The surface this nanobody covers on its target, a DUF4391 domain-containing protein from Actinomycetota, combines a hydrophobic patch edged by basic side chains with a neighbouring acidic loop. All structures and binding effects here are computed, not measured, and may be mistaken.

Target sequence: MTDLLYRWPTAAEFARRIPKDKFYGRGRDRAAVKEKFVAEVDRITWAYKLAEVTVNLPDSDAVPEVQVFEVVAKEDDISDQVLRAMDTAVLSPIIFEVMRDHGDRREVRMVAAHKKLGSGAPTLSGYFSTGWMPSEAERSPLPAAVSLEALYEALLEPLTRVTVRAEDSVAEVSDRLNQVGKLEREVAALERKIRTEKQFNRKVELRRNLKIKQQELESQR

Starting nanobody: EVQLLESGGGEVQPGGSLRLSCAASGFTFSSSFMSWYRQAPGKQREWVSTILTKGKIVYAESVKGRFTISRDNAKNTLYLQMSSLRAEDTAVYYCAKLLSYLGPIPDSDFVYWGQGTLVTVKP

Backbone model:
């Protein structure tokens, strides 16, 4: 588990509250989404806006901005369903800092899904997160990057644990994450089959297949 | 000062077409995210479409395939070509300059609005 927080630039500070109801949507799921926001979310703040004018890096249509949202939990955590509702409503990439009060201490975790802009709703990966850290934990400088698109990929690389090459596009990283996710599911399925297989010859075959899939997975990382 | 002036609204039969224009001044148009929003009577203002600075276009699902957003940076003008119009498209249409792109979230703190132009699609 990667424990990492970034030192966001003061030039990018935006610090604007967003009402929860902006994220409930309009479909059949609105009531269910509202119920989870009401139960889980105390406050949503658009804390930072990473943009060409705030970080002096060229933007692109793939990454026109990167938003940093602070989300304060009412209780112990914020569910992925709530994060996904926000990510679906906001077309630019978002990095979340989820905060909670645990006794007299405030804790924070950084969490994001990799986002690819389409012609409509964005394509999202699963969520990648740090562990919980004290809110006053030491923060790292932003990674060096030549563009906002490169910065976005570099910010997520420690969370996804997928190697990002300097020339990788958002679409290429999205494809690699999909491939890694598929391979991880296949590995987990083989591991379950091996645990329950009683015939020795079948177990040996399953272990061979597992090794092949594990090697393929490592080549993608 | 940011100024946005919409025009081109009017009455139209179902299945008809209209083209809306928005004349912009008081800011660098070519480097701004530009959007159309609409507000039907008694409803909240809703997002219709956005065109990004590098030309990427995003549409609300309800208008995809029927509406086309475009911009002319030389004339500082935003356009919305509407076709196959339906009764539910009846609304005041607003040109918008976004401070940042939050997608379908209408909020006056993040958006500069025009005065709007009325589109009525007769039942």
């Amino acid at each position: 588990m990667t424990d990492l927080l970034y030192r966001w630039p003061t030039a990018a500070e935006f610090a604007r509250r967003i009402p929860k109801d902006k994220f409930y949507g309009r479909g059949r799921d609105r009531a269910a989404v509202k119920e989870k926001f009401v139960a889980e979310v105390d406050r949503i703040t658009w804390a930072y806006k990473l943009a060409e004018v705030t970080v002096n890096l060229p933007d692109s249509d793939a990454v026109p901005e990167v938003q940093v949202f602070e989300v304060v939990a009412k209780e112990d955590d914020i569910s992925d369903q709530v994060l996904r509702a926000m990510d679906t409503a906001v077309l630019s990439p978002i990095i979340f800092e989820v905060m909670r009060d645990h006794g007299d201490r405030r804790e924070v975790r950084m969490v994001a899904a990799h986002k690819k802009l389409g012609s409509g709703a964005p394509t999202l990966s699963g969520y990648f997160s740090t562990g919980w850290m004290p809110s006053e934990a030491e923060r790292s400088p932003l990674p060096a990057a030549v563009s906002l698109e490169a910065l976005y990929e570099a910010l997520l690389e420690p969370l996804t644990r997928v190697t990002v090459r300097a020339e990788d596009s958002v679409a290429e990283v999205s494809d690699r994450l999909n491939q890694v996710g598929k391979l991880e599911r296949e590995v987990a399925a083989l591991e379950r089959k091996i645990r329950t297989e009683k015939q020795f010859n079948r177990k040996v075959e399953l272990r061979r297949n597992l090794k092949i899939k594990q090697q393929e997975l490592e080549s993608q990382r | 000062e940011v100024q946005l002036l919409e025009s081109g609204g009017g009455e139209v039969q179902p299945g008809g077409s209209l083209r809306l224009s928005c004349a912009a001044s008081g800011f660098t148009f070519s480097s701004s995210f530009m959007s159309w929003y609409r507000q039907a009577p008694g409803k909240q203002r809703e997002w219709v479409s956005t065109i990004l600075t590098k030309g990427k276009i995003v549409y609300a699902e309800s208008v995809k395939g029927r509406f086309t957003i475009s911009r002319d940076n030389a004339k500082n003008t935003l356009y919305l070509q509407m076709s196959s119009l339906r009764a539910e498209d009846t609304a005041v249409y607003y040109c918008a300059k976004l401070l940042s792109y939050l997608g379908p979230i209408p909020d006056s703190d993040f958006v500069y609005w025009g005065q709007g132009t009325l589109v009525t699609v007769k039942p």

Numbering is sequential along each chain, with no antibody scheme. Mutations are always in the binder, and each variant is built on and compared with the reference, the best design so far.

The first variant changes I to T at position 57, S to G at 100 and I to F at 105. In CDR2, I57 grazes target S119. In CDR3, S100 rests on target W46 and K49 and hydrogen-bonds to E65 and Q67, while I105 lies against target K22 and F23. Predicted binding is stronger, and this becomes the reference. T57 and G100 make little contact, but F105 keeps its predecessor's partners and adds target A89. The ring may fill the hydrophobic patch better, though no mutation can be credited alone.

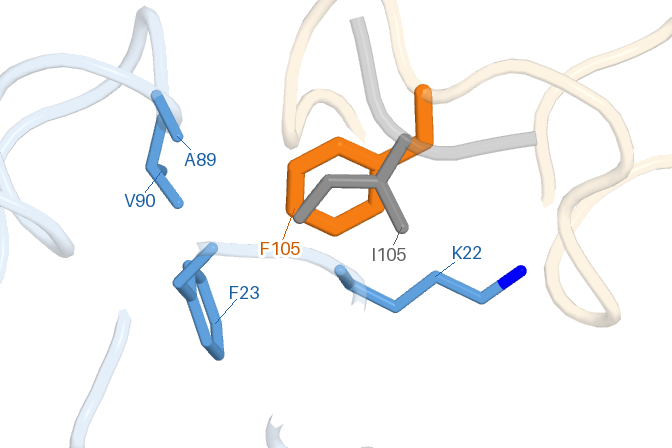
I to F at position 105 (old side chain gray, new orange), with target K22, F23, A89 and V90 in blue. The close-ups each come from a single predicted structure, whose polar contacts are dashed; only those that persist from model to model count as bonds in the text.

Next come G to Y at position 55, which brushes target D61, and F to I at 110, which covers target R16, I18 and W46. Predicted binding is far weaker. The variant cannot be placed reliably, so its contacts offer no explanation.

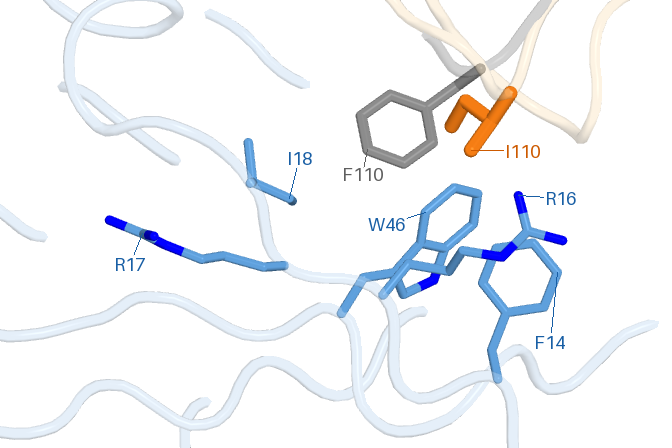
F to I at position 110, overlaid on the reference pose near target R16, I18 and W46.

Another variant pairs Y to N at position 101 with D to E at 109. Y101 touches target P64 and L91 and makes backbone hydrogen bonds with E65, Q67 and S92; D109 has no steady partner. The pair strengthens predicted binding and is carried forward. N101 hydrogen-bonds to target E65, while E109 skims target R16, P19 and K22. An amide beside the acidic loop or a longer acid near the basic rim could each help.

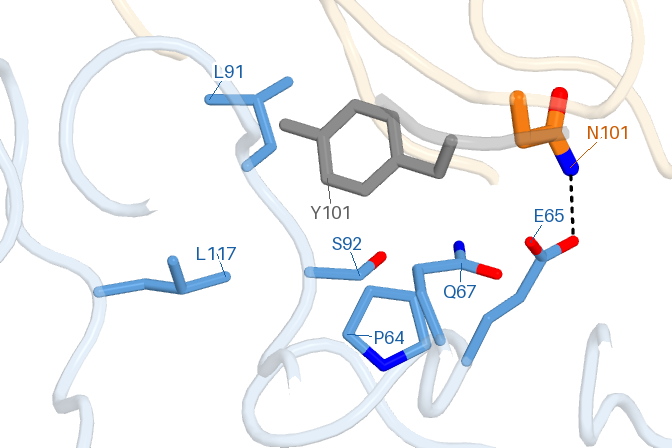
Y to N at position 101, near target P64, E65 and L91.

Further along CDR3, F to D at position 105 joins D to A at 107 and F to Y at 110. F105 contacts target K22 and F23, D107 forms a salt bridge with K22, and F110 now meets target I18, P19 and K22. The result is much weaker predicted binding. D105 makes only glancing contact, A107 cannot pair charges, and Y110 retains only target P19. Lost hydrophobic packing and the lost salt bridge probably both contribute.

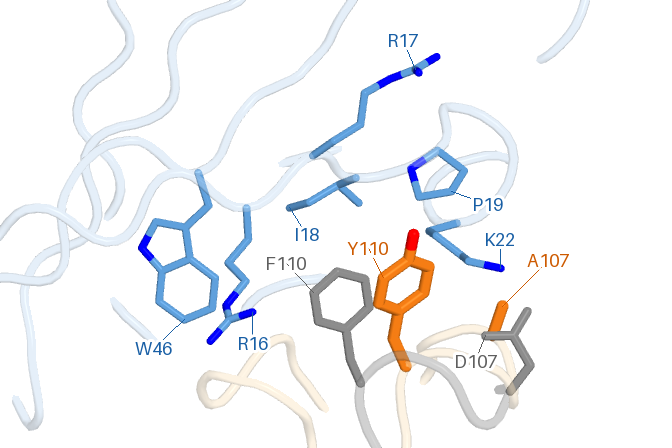
F to Y at position 110 and D to A at 107, near target I18, P19 and K22.

The following variant changes N to A at position 101, L to S at 102 and P to G at 104. N101 bonds to target E65, L102 nestles among target W46, Q67, F69 and V90, and P104 touches target L91. Predicted binding weakens. A101 and G104 hardly reach the target, and S102 has no lasting contact. Small, polar serine is probably a poor substitute for leucine in this largely nonpolar spot.

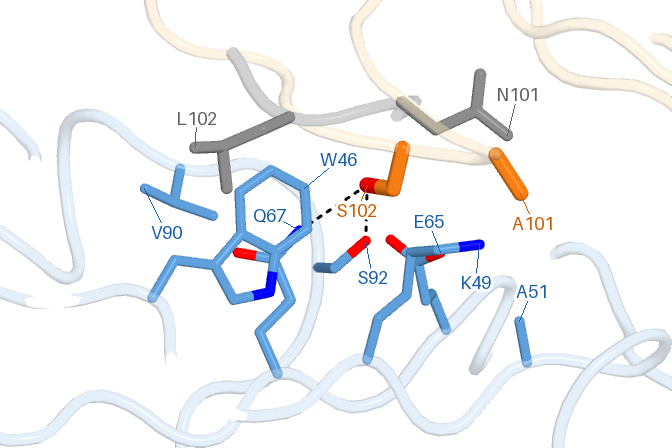
L to S at position 102 and N to A at 101, near target W46, E65 and V90.

In CDR2, V to Y at position 58 replaces a residue lying against target L91 and G120. This gives weaker predicted binding. Y58 meets target L117 and G118 instead, and binder Y59 and K64 lose their hydrogen bonds to target S119. The larger ring seems to disturb the fit along this loop.

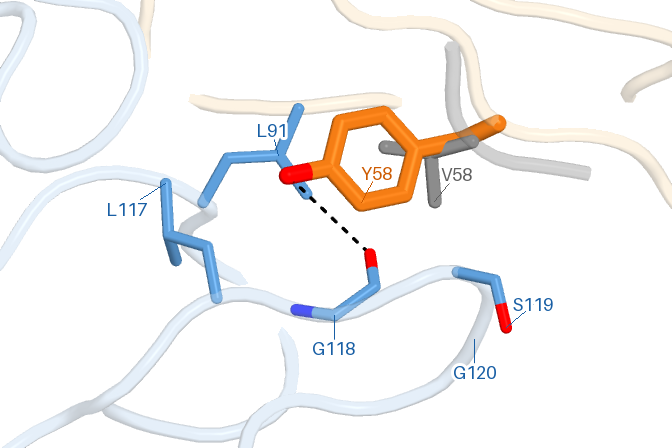
V to Y at position 58, beside target L91 and L117 through G120.

T to F at position 53 and G to E at 55 are combined with F to Y at 105. T53 and G55 graze target D59 and D61, respectively, and F105 leans on target K22 and F23. Binding is predicted to be far weaker. Y105 keeps those partners, and F53 and E55 gain backbone hydrogen bonds with target D61, but binder K54 loses its salt bridge to target D59. That loss, added negative charge beside an acidic loop, or the new hydroxyl could be responsible.

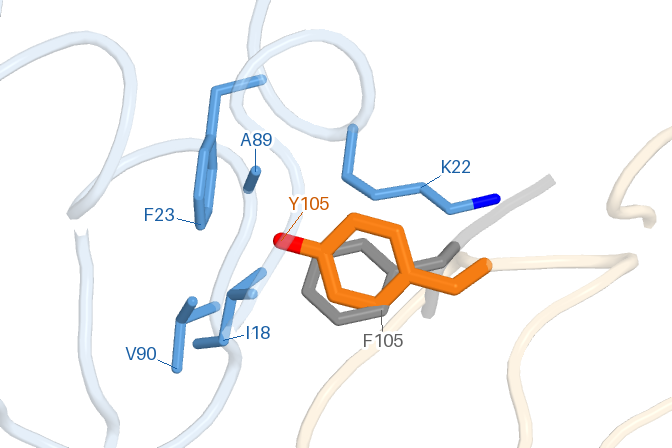
F to Y at position 105, near target I18, K22 and F23.

T to V at position 53, barely in reach of target D59, accompanies F to L at 110, which touches target I18, P19 and K22. Predicted binding weakens sharply. V53 has no stable contact, and L110 keeps only target K22, suggesting that leucine cannot cover the surface the flat ring does.

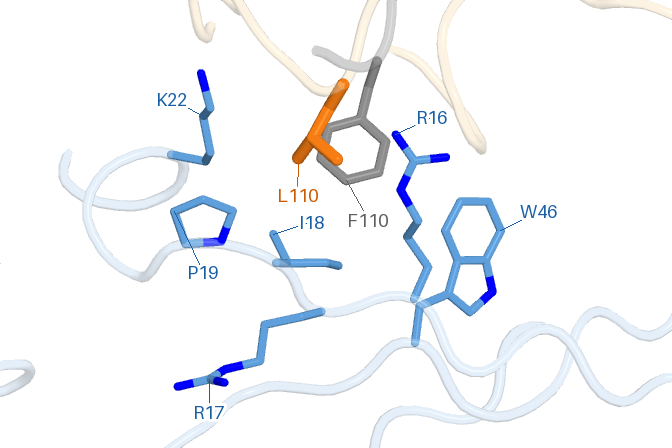
F to L at position 110, near target I18, P19 and K22.

Next are G to D at position 100, L to V at 102 and D to Y at 107. G100 skims target W46, K49 and E65, L102 contacts target W46, Q67, F69 and V90, and D107 pairs with target K22. Predicted binding comes out weaker. D100 gains a salt bridge to target R16, but V102 retains only target W46, and Y107 gives up the charge pair. These losses may outweigh the gain.

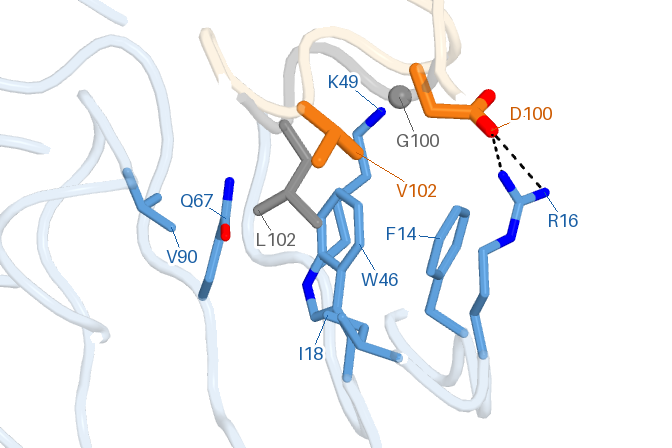
G to D at position 100 and L to V at 102, near target R16, W46 and V90.

G to Y at position 103 alters a residue whose backbone hydrogen-bonds to that of target L91. The mutation makes predicted binding far weaker. Y103 touches L91 without that bond, and binder V58 and P104 lose contact with L91. Glycine probably permits a close approach that a bulky side chain prevents.

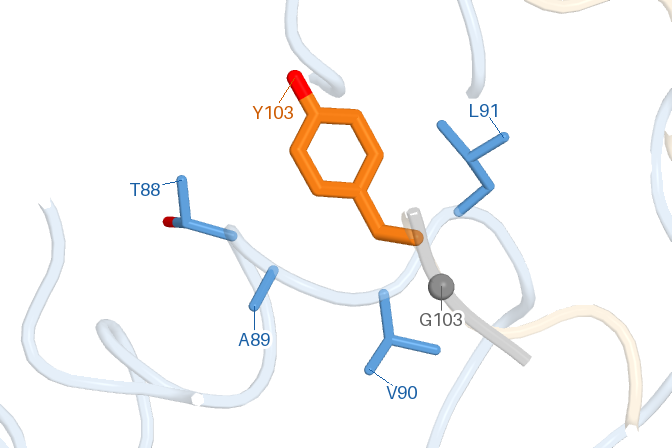
G to Y at position 103, beside target T88 through L91.

L to N at position 52, which rests on target P64, comes with F to G at 110, which rests on target I18, P19 and K22. Predicted binding is much weaker. No dependable pose emerges, so blaming the removal of hydrophobic side chains remains a guess.

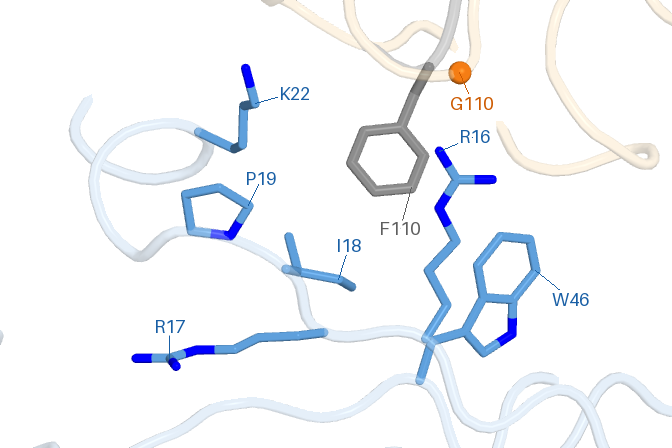
F to G at position 110, overlaid on the reference pose near target I18, P19 and K22.

N to P at position 101 replaces the residue hydrogen-bonded to target E65. With stronger predicted binding, this variant becomes the reference. P101 sits among target P64, E65, L91 and S92 and bonds backbone to backbone with L91, while binder G103 shifts its backbone bond to target A89. Proline's rigid ring may hold CDR3 in a shape that matches this target loop.

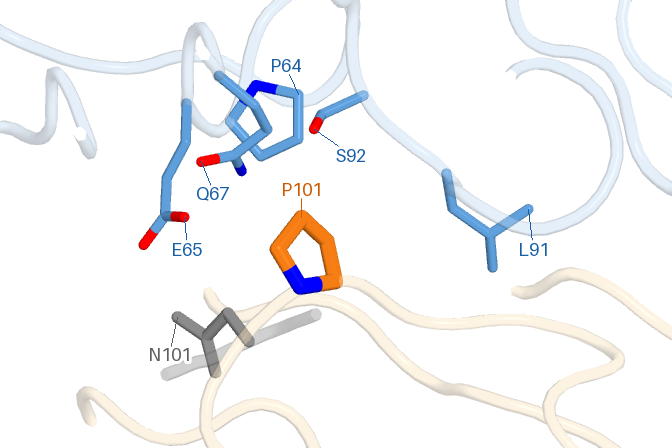
N to P at position 101, among target P64, E65, L91 and S92.

T to Y at position 50 changes a CDR2 residue in contact with target L91. Far weaker predicted binding follows. Y50 still touches L91, but binder V58 loses target L91 and G120, and binder K56 loses target G118. The ring likely props the surfaces apart.

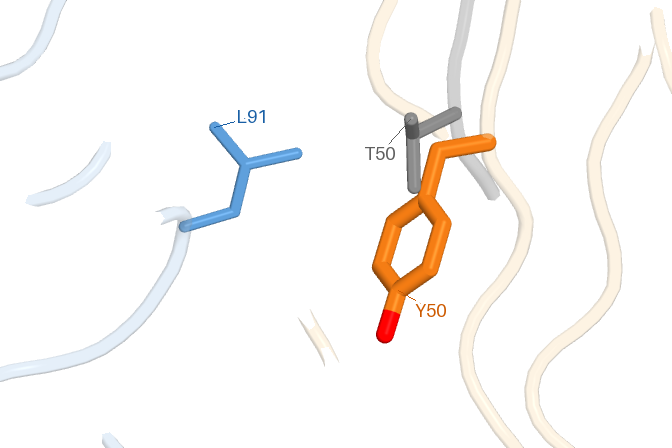
T to Y at position 50, beside target L91.

G to P at position 100 is paired with L to F at 102. G100 brushes target W46, K49 and E65, and L102 now rests on W46 alone. Predicted binding is greatly weakened. P100 remains peripheral, and F102 reaches target I18, F23, W46 and V90, yet binder F33, L52 and V58 each lose contacts. Extra bulk or a constrained backbone may shift the rest of the binder.

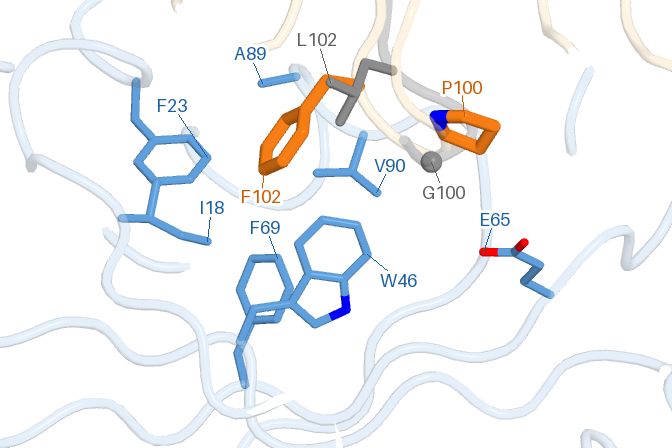
L to F at position 102 and G to P at 100, near target I18, F23, W46 and V90.

F to Y at position 33, in CDR1, joins K to F at 54. F33 lies on target P64 and E65; K54 touches target S60 and forms a salt bridge with D59. Predicted binding is far weaker. The pose is too uncertain to interpret, although phenylalanine cannot supply lysine's charge.

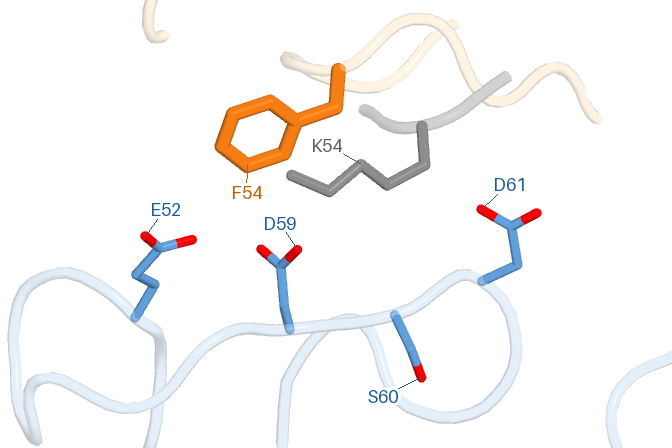
K to F at position 54, near target E52, D59, S60 and D61.

The best design overall is the variant that introduces P101, which also carries T57, G100, F105 and E109. Its predicted binding is far stronger than the starting nanobody's, and its interface is modelled with moderate confidence.

Final sequence: EVQLLESGGGEVQPGGSLRLSCAASGFTFSSSFMSWYRQAPGKQREWVSTILTKGKTVYAESVKGRFTISRDNAKNTLYLQMSSLRAEDTAVYYCAKLLGPLGPFPDSEFVYWGQGTLVTVKP

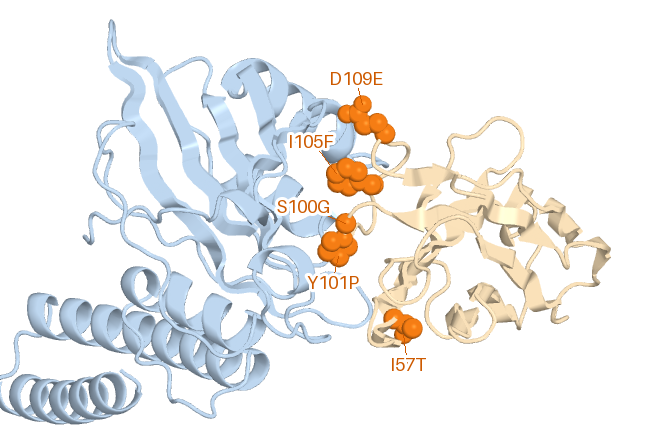
The final complex, with the target pale blue, the binder pale orange and side chains that differ from the start as orange spheres.

Against this target, the predictions favor a CDR3 that follows the backbone of target A89 to L91, with proline at 101 and glycine at 103. They also favor leucine at 102 against target W46, and phenylalanines at 105 and 110 over target I18, F23 and W46, though that evidence comes from combined mutations. With the same caveat, they favor binder F33 and L52 on target P64, and a positive side chain at 54 facing target D59.

Near target L91, compact side chains such as binder T50 and V58 are preferred. The predictions argue against tyrosine at 50, 58 or 103, against shrinking the hydrophobic anchors or making them polar, and against gaining local contacts at the expense of the fit elsewhere.